# Shaping a minibinder against an Hsp90 cochaperone

This site asks a binder to cover hydrophobic side chains that lie among charged and polar ones. Leucines and methionines share a set of helices with arginines, and the chain ends in a loop with backbone groups available for hydrogen bonding. Burying nonpolar surface is generally favorable, but any polar group that loses its water along the way needs a new partner.

The target is an Hsp90 cochaperone from Rhabditida, possibly a single domain of it: MREWTKAKRAYEDALTIDPSNVEAIEGLRNCFRSNDEDPEKARERALEDPEVQAILRDPGMRLLLEQMSQDPGAVREHLQIPDIAAKLLKLREAGIIQMR

The starting design is a 93-residue minibinder: SIYLNFDKPPEELSDSEFDFLFWAYTGILGYLKEELEKEESPEDKRKVREIASELIELAEARGLGKFTELLKEVEETQSIEALEKFLEAVKNN

Predicted structure:
Amino acid sequence: MREWTKAKRAYEDALTIDPSNVEAIEGLRNCFRSNDEDPEKARERALEDPEVQAILRDPGMRLLLEQMSQDPGAVREHLQIPDIAAKLLKLREAGIIQMR
Amino acid sequence: SIYLNFDKPPEELSDSEFDFLFWAYTGILGYLKEELEKEESPEDKRKVREIASELIELAEARGLGKFTELLKEVEETQSIEALEKFLEAVKNN
Repeated sequence: MREWTKAKRAYEDALTIDPSNVEAIEGLRNCFRSNDEDPEKARERALEDPEVQAILRDPGMRLLLEQMSQDPGAVREHLQIPDIAAKLLKLREAGIIQMR
Repeated sequence: SIYLNFDKPPEELSDSEFDFLFWAYTGILGYLKEELEKEESPEDKRKVREIASELIELAEARGLGKFTELLKEVEETQSIEALEKFLEAVKNN
């Protein structure tokens, strides 16, 4: 299930209340352009998810994500740890980790 | 940056982006194998199928044909046996 269906509805509700809401206008443009691959707006939408926020605040996850460009070999072994992999799965389901 | 966005086709990924996605998805398959060993779940099998499909795209983009065949079996069966074969092959290479 795609999370932007819920986000689209929330943005539409915000525009009903305040038609000049810039965040809601930009959010709706992102919902229509999810396949247009605007990475900045996709990032903003995903970062509003409270579950994603909790994962990204996890110190182990933050350290892992910061280390990936410095030592890919060490990152590889950490990515195999079940607790880390479970969190990575949740990030993928939220659209934070995606190929396209 | 606090968020990874691989908003591009697999052919355009840098080596570090590719390595991250490949190993992250491989780790997720290992986690899902353990979950399936505890309790068979249609939801977890669906996730295995979806992850295997994306790993096939990554493997094909880099010409990793040996992994592609093993991943196709994972995608088709979602079985613990297929997962074990793929995970062992990756571990030995």

The structures and binding effects described here are plausible, but all are computed and none is measured.

In the starting model, the binder's N-terminal loop pairs with the backbone of the target's tail at Q98 and M99. Binder helix 1 lies across target M68, L79, L88 and L89, while helix 2 forms salt bridges to target R92 and E93. Each variant is made from, and compared with, the working design, meaning the best one so far.

## Helix 1 and the surface around target L89 and R92

The mutation L32->M, in helix 1, leaves the prediction essentially unchanged. Leucine only grazes target L89, and the more flexible methionine does the same. A hydrogen bond appears between the backbone of binder G27 and target Q80 without evident benefit, so the starting sequence remains the working design.

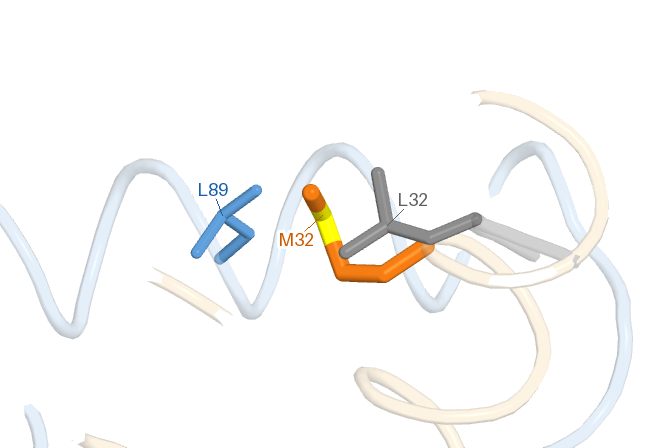
L32->M beside target L89, with the old side chain in gray, the new one in orange and target residues in blue. Each close-up shows one of several predicted models, with close polar atoms joined by dashes; some don't hold up in repeat predictions, and the text doesn't count them.

Y25->K, also in helix 1, comes out ahead in the prediction. The tyrosine rests against target R92, whereas the lysine lies along target M99 and hydrogen-bonds to its backbone. This puts a positive charge near R92, but the new grip on the tail plausibly outweighs the repulsion. Elsewhere, binder E34 and E54 gain contact with target P82 and R100, respectively, while binder L4, P10 and F20 give up some packing. K25 is carried forward.

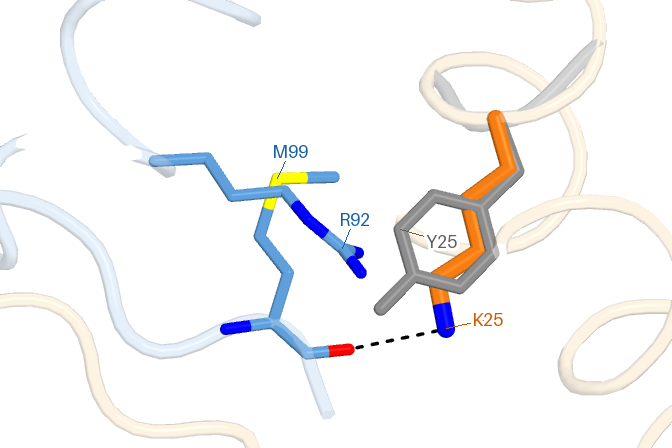
Y25->K with target R92 and M99, the old binder superimposed on the new pose.

Combining N5->V in the loop, I28->A in helix 1 and E54->D in helix 2 is predicted to destabilize the complex severely. In the working design, N5 touches target Q98, I28 covers target L89, and E54 forms salt bridges with target R92 and R100. The variant cannot be placed reliably, so its contacts are unknown. Alanine offers less hydrophobic surface and aspartate has less reach, but the blame cannot be assigned to any one mutation.

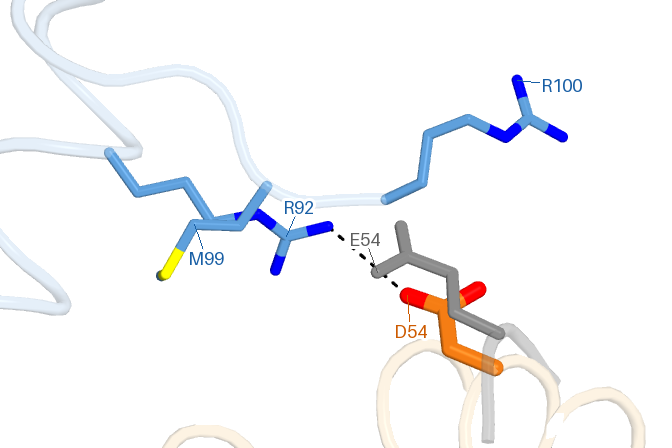
The E54->D position with target R92, M99 and R100.

With Y31->E in helix 1, the design falls far behind in the prediction. The tyrosine spreads over target P82, A86 and L89, and with glutamate no dependable binding arrangement emerges. A likely reason is that a carboxylate is costly to strip of water, and this nonpolar patch offers it nothing in return.

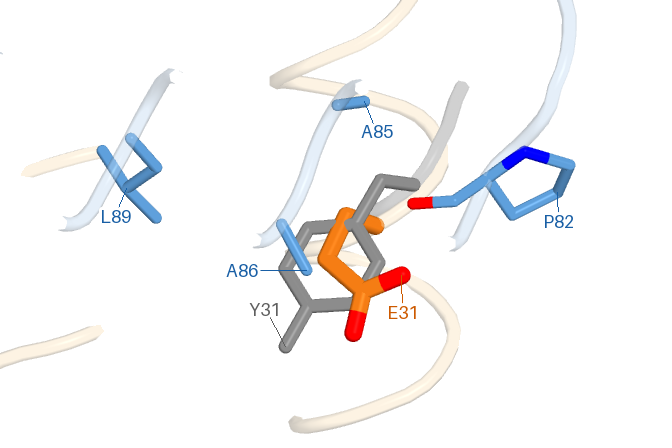
Y31->E with target P82, A85, A86 and L89.

Reversing a charge farther along helix 1, E34->K, makes no appreciable difference to the prediction. Either side chain leans on target P82, presumably through its methylene groups, so the charge at the tip seems unimportant. E34 stays.

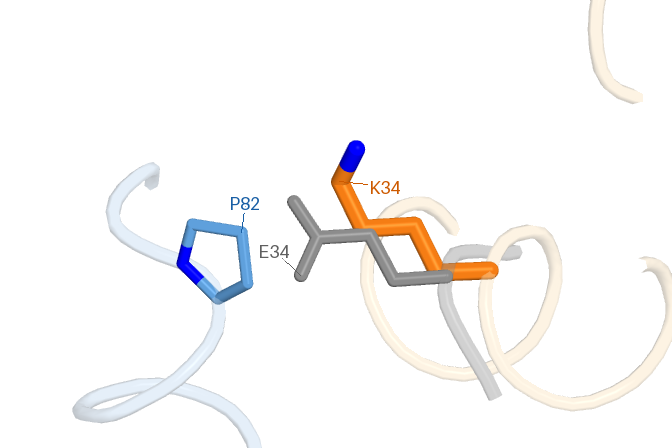
E34->K next to target P82.

## Along the binding face of helix 1

W23->S comes out level with the working design in the prediction. Tryptophan lies against target R76, and its backbone hydrogen-bonds to target Q80. Serine preserves these interactions and also touches target L79, while binder Y3 picks up target R43 and Q98. The large indole therefore appears dispensable, although removing it in this way earns no place in the working design.

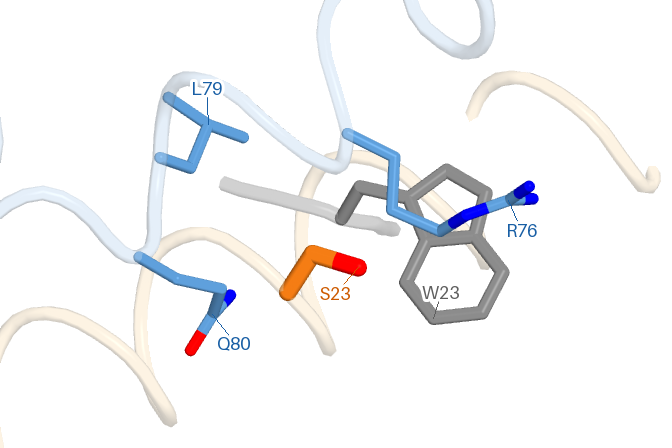
W23->S with target R76, L79 and Q80.

A variant joining F20->V and Y31->K in helix 1 with E57->D in helix 2 is predicted to neither stabilize nor destabilize the complex, and is set aside. V20 keeps target M68 but trades L79 for P72. K31 retains target P82 and A86 but loses L89. D57 forms a salt bridge to target R100, where E57 had no lasting partner. Gains may be masking losses, but the contrast with glutamate at position 31 suggests that lysine's longer hydrocarbon stem can partly stand in for the ring.

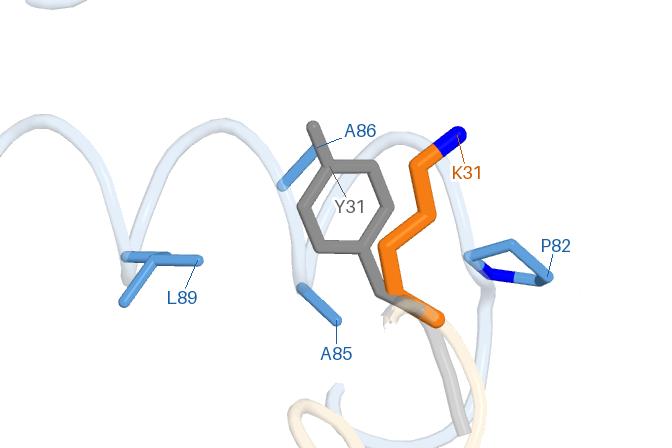
Y31->K with target P82, A85, A86 and L89.

The prediction hardly moves for I28->M. Isoleucine contacts target L89, while methionine extends to L88, R92 and M99 as well, and binder L32 settles against L89. Touching more residues need not improve a design, perhaps because ordering a flexible side chain has its own cost. I28 is retained.

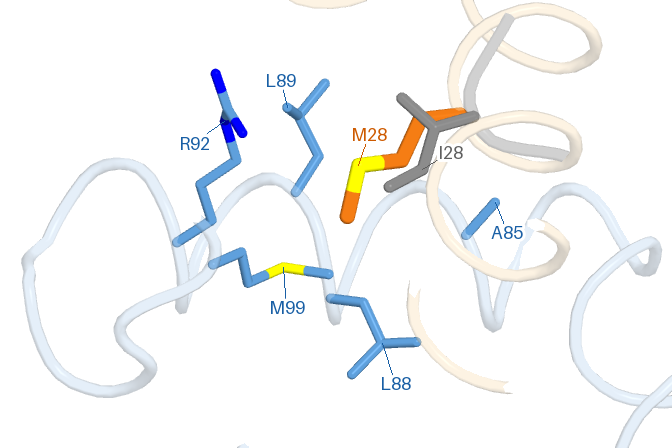
I28->M among target A85, L88, L89, R92 and M99.

A24->M also ends in a predicted tie. Alanine meets target L79, and methionine adds L88 and M99. The binder's loop gains contacts too, including a backbone hydrogen bond from L4 to target I96, but binder K25 loses its bond to the backbone of target M99. These changes may cancel, and the working design keeps alanine.

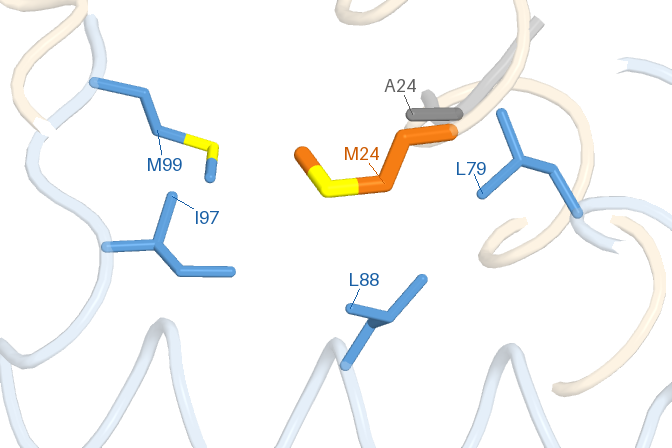
A24->M among target L79, L88, I97 and M99.

E34->M has no clear effect on predicted stability and is not adopted. Methionine rests on target P82 just as glutamate does. Acidic, basic and nonpolar side chains have now performed alike here, as one would expect of a contact at the rim of an interface.

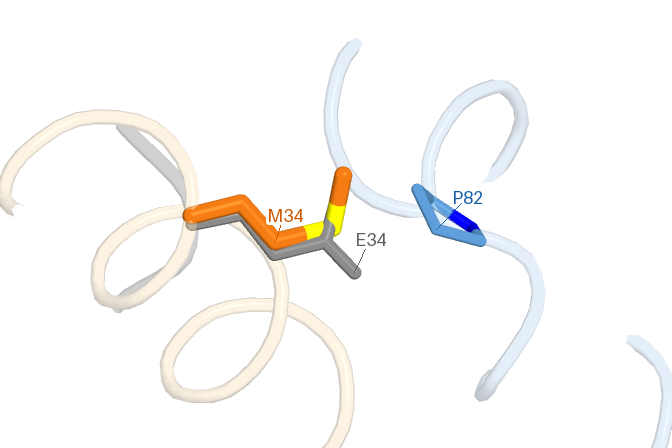
E34->M next to target P82.

## The N-terminal loop and the target's tail

In the binder's loop, D7->N is predicted to stabilize the complex. Aspartate makes only glancing contact with target Q98. Asparagine fits against target Q98 and R100, hydrogen-bonding to Q98 and to the backbone of R100. The side chains are similar in size, but an amide can donate hydrogen bonds as well as accept them, which probably suits the tail better. Farther away, binder F6 meets target P72, and binder S16 bonds to target D71 and G73. N7 joins K25 in the working design.

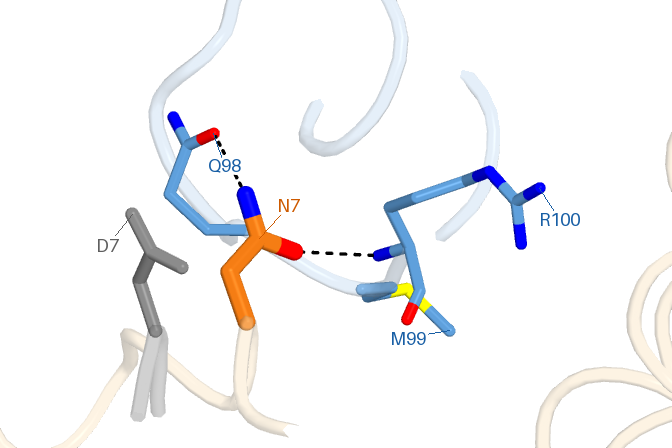
D7->N with target Q98, M99 and R100.

Y3->F, earlier in the loop, comes out neither ahead nor behind in the prediction. Tyrosine has no consistent partner in the current model, whereas phenylalanine sits against target R43 and I96. However, the newly acquired contacts of binder F6 and S16 disappear, which may offset the gain. The working design is unchanged.

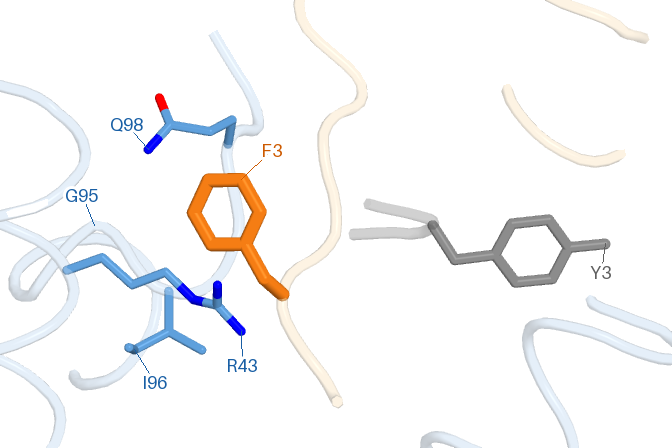
Y3->F with target R43, G95, I96 and Q98, the old binder superimposed on the new pose.

Together, the helix 1 mutations F20->Y, K25->M and E34->F put the design far behind in the prediction. Position 20 keeps target M68 but exchanges P72 and L79 for I97. M25 cannot make lysine's hydrogen bond to target M99 and merely brushes R92, and F34 leaves target P82. The whole binder sits differently, with its N7 releasing target Q98 and the loop pairing with the M99 backbone instead. A hydroxyl on a nonpolar surface and the missing lysine are reasonable suspects, but this variant separates none of the possible causes.

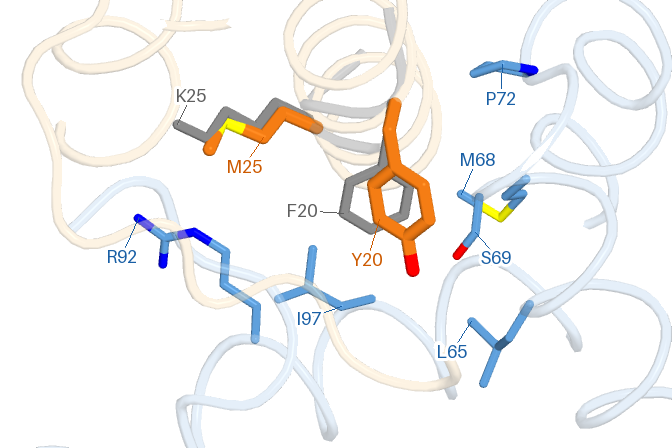
F20->Y and K25->M with target L65, M68, S69, P72, R92 and I97, the old binder superimposed on the new pose.

E54->K, in helix 2, is predicted to destabilize the complex greatly. The glutamate forms a salt bridge with target R92 and lies against R100 in the tail, and the lysine variant has no trustworthy placement. The natural inference is that a positive charge near these arginines turns attraction into repulsion, especially with binder K25 already close to R92.

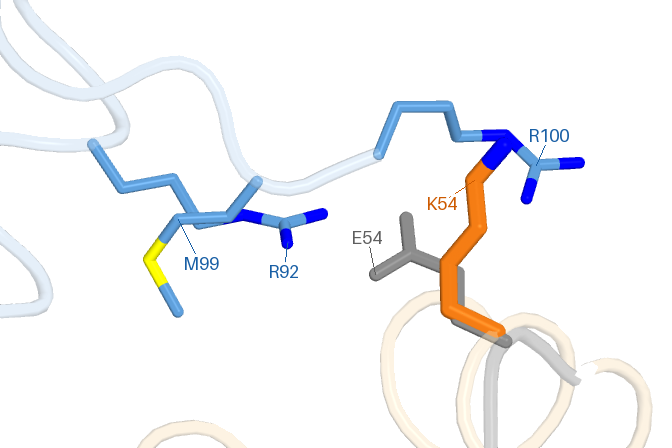
E54->K with target R92, M99 and R100, the variant superimposed on the earlier design's pose.

Back in the loop, Y3->S leaves the prediction much where it was. Neither residue holds a persistent contact with the target, so removing the ring apparently costs little in this background. The mutation is not kept.

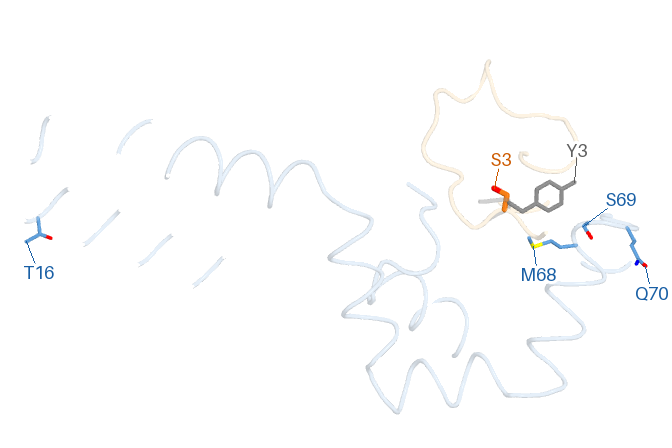
Y3->S with target T16, M68, S69 and Q70.

## The start of helix 1 and target P72 to Q80

W23->F comes out ahead in the prediction. Like tryptophan, phenylalanine lies against target R76 and keeps the backbone hydrogen bond to target Q80. The differences are nearby: binder D19 gains a salt bridge to R76, while binder A24 loses contact with target L79. The phenyl ring may support the arginine in a position where D19 can reach it. Smaller size alone is an unlikely explanation, since serine brought no gain. F23 enters the working design.

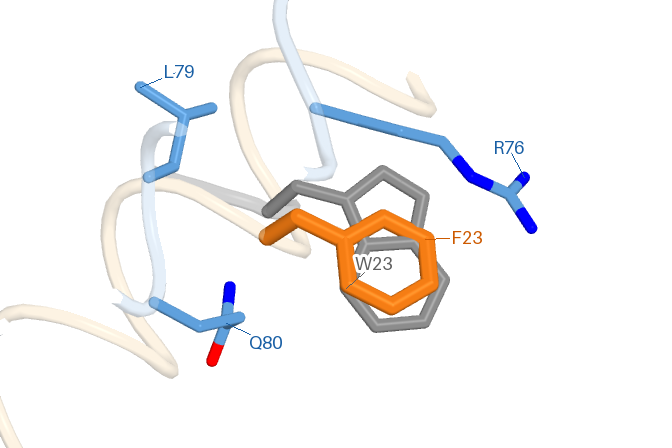
W23->F with target R76, L79 and Q80.

For E17->K, near the start of helix 1, the prediction is a large destabilization. Both side chains only skim target P72, so the local contacts do not explain it. Binder A24 regains target L79, but the loop loosens: binder L4 and N7 lose hydrogen bonds to the backbone of target I96 and M99, and binder F6 leaves target I97. Longer-range electrostatics or an effect on the binder's own structure could be responsible. E17 stays.

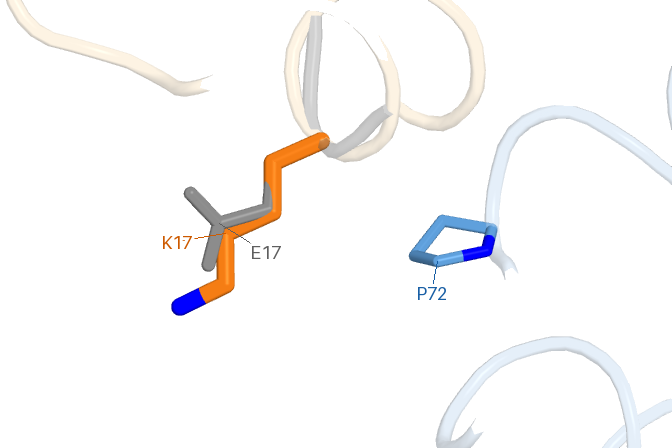
E17->K near target P72, the old binder superimposed on the new pose.

## The binder's N-terminus and target R43

The combination of Y3->F in the loop, T26->V in helix 1 and K45->P in helix 2 is predicted to stabilize the complex. Y3 by now touches target R43 and Q98, whereas F3 nestles among target R43, L47 and I96, and binder I2 gains target L56. V26, like threonine, scarcely reaches target Q80, and neither residue at position 45 engages the target steadily. Better hydrophobic packing at the N-terminus is an attractive explanation, but Y3->F alone was neutral in an earlier background, and the other mutations could act through the binder's conformation. All three are carried forward.

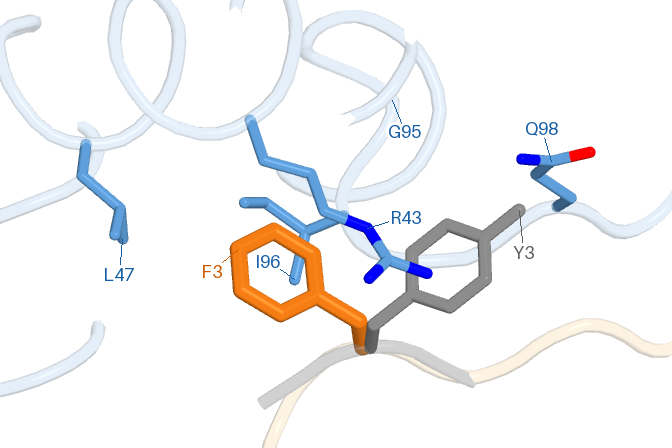
Y3->F with target R43, L47, G95, I96 and Q98.

A variant carrying F3->Y in the loop, S16->N in helix 1 and E54->A in helix 2 comes out far behind in the prediction. Tyrosine returns to target R43 and Q98, giving up L47 and I96. N16 lacks serine's hydrogen bonds to target D71 and G73 and only brushes P72. A54 cannot form the salt bridges to target R92 and R100. The binder also moves on the target, and its I2 and F6 lose their packing. Separate parts of the interface suffer at once, so each mutation's share is unknown.

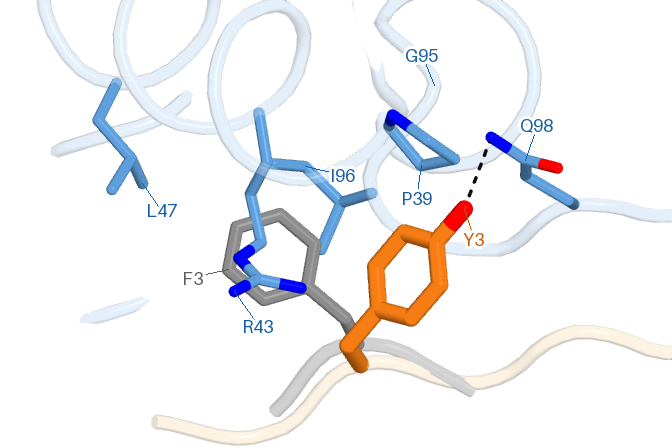
F3->Y with target P39, R43, L47, G95, I96 and Q98.

## The interface as a whole

The best design of the run carries Y3->F, D7->N, W23->F, Y25->K, T26->V and K45->P. It comes out far ahead of the start in the prediction, and its interface is modelled with confidence.

Its sequence is: SIFLNFNKPPEELSDSEFDFLFFAKVGILGYLKEELEKEESPEDPRKVREIASELIELAEARGLGKFTELLKEVEETQSIEALEKFLEAVKNN

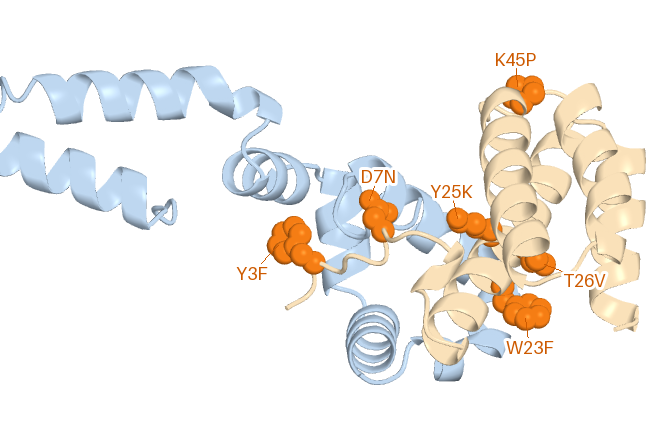
The final complex, with the target in pale blue, the binder in pale orange and side chains that differ from the start as orange spheres.

The predictions favor a binder that follows the target's tail with hydrogen bonds. Binder L4 and F6 supply backbone pairing, while an amide at position 7 and a lysine at 25 reach the backbone of target M99 and R100. Nonpolar residues at binder positions 2 and 3 cover target L56, L47 and I96, though their separate value is uncertain.

Along helix 1, the favored design sets hydrophobic side chains at positions 20, 21, 28 and 31 against target M68, L79, M99 and L89. It has a serine at 16 for target D71 and G73, and a phenyl ring at 23 with an acid at 19 for target R76. On helix 2, binder E50, E54 and E57 face target R92 and R100, with the strongest evidence behind E54, and binder K47 pairs with target E93.

The predictions argue against lysine at binder position 54 or 17 and against glutamate at 31. They give no reward for methionine's extra reach at 24, 28 or 32, and position 34 accepts either charge. What they favor overall is nonpolar cover for the target's helices, acidic partners for the arginines at 76, 92 and 100, and well-placed hydrogen bonds along its tail.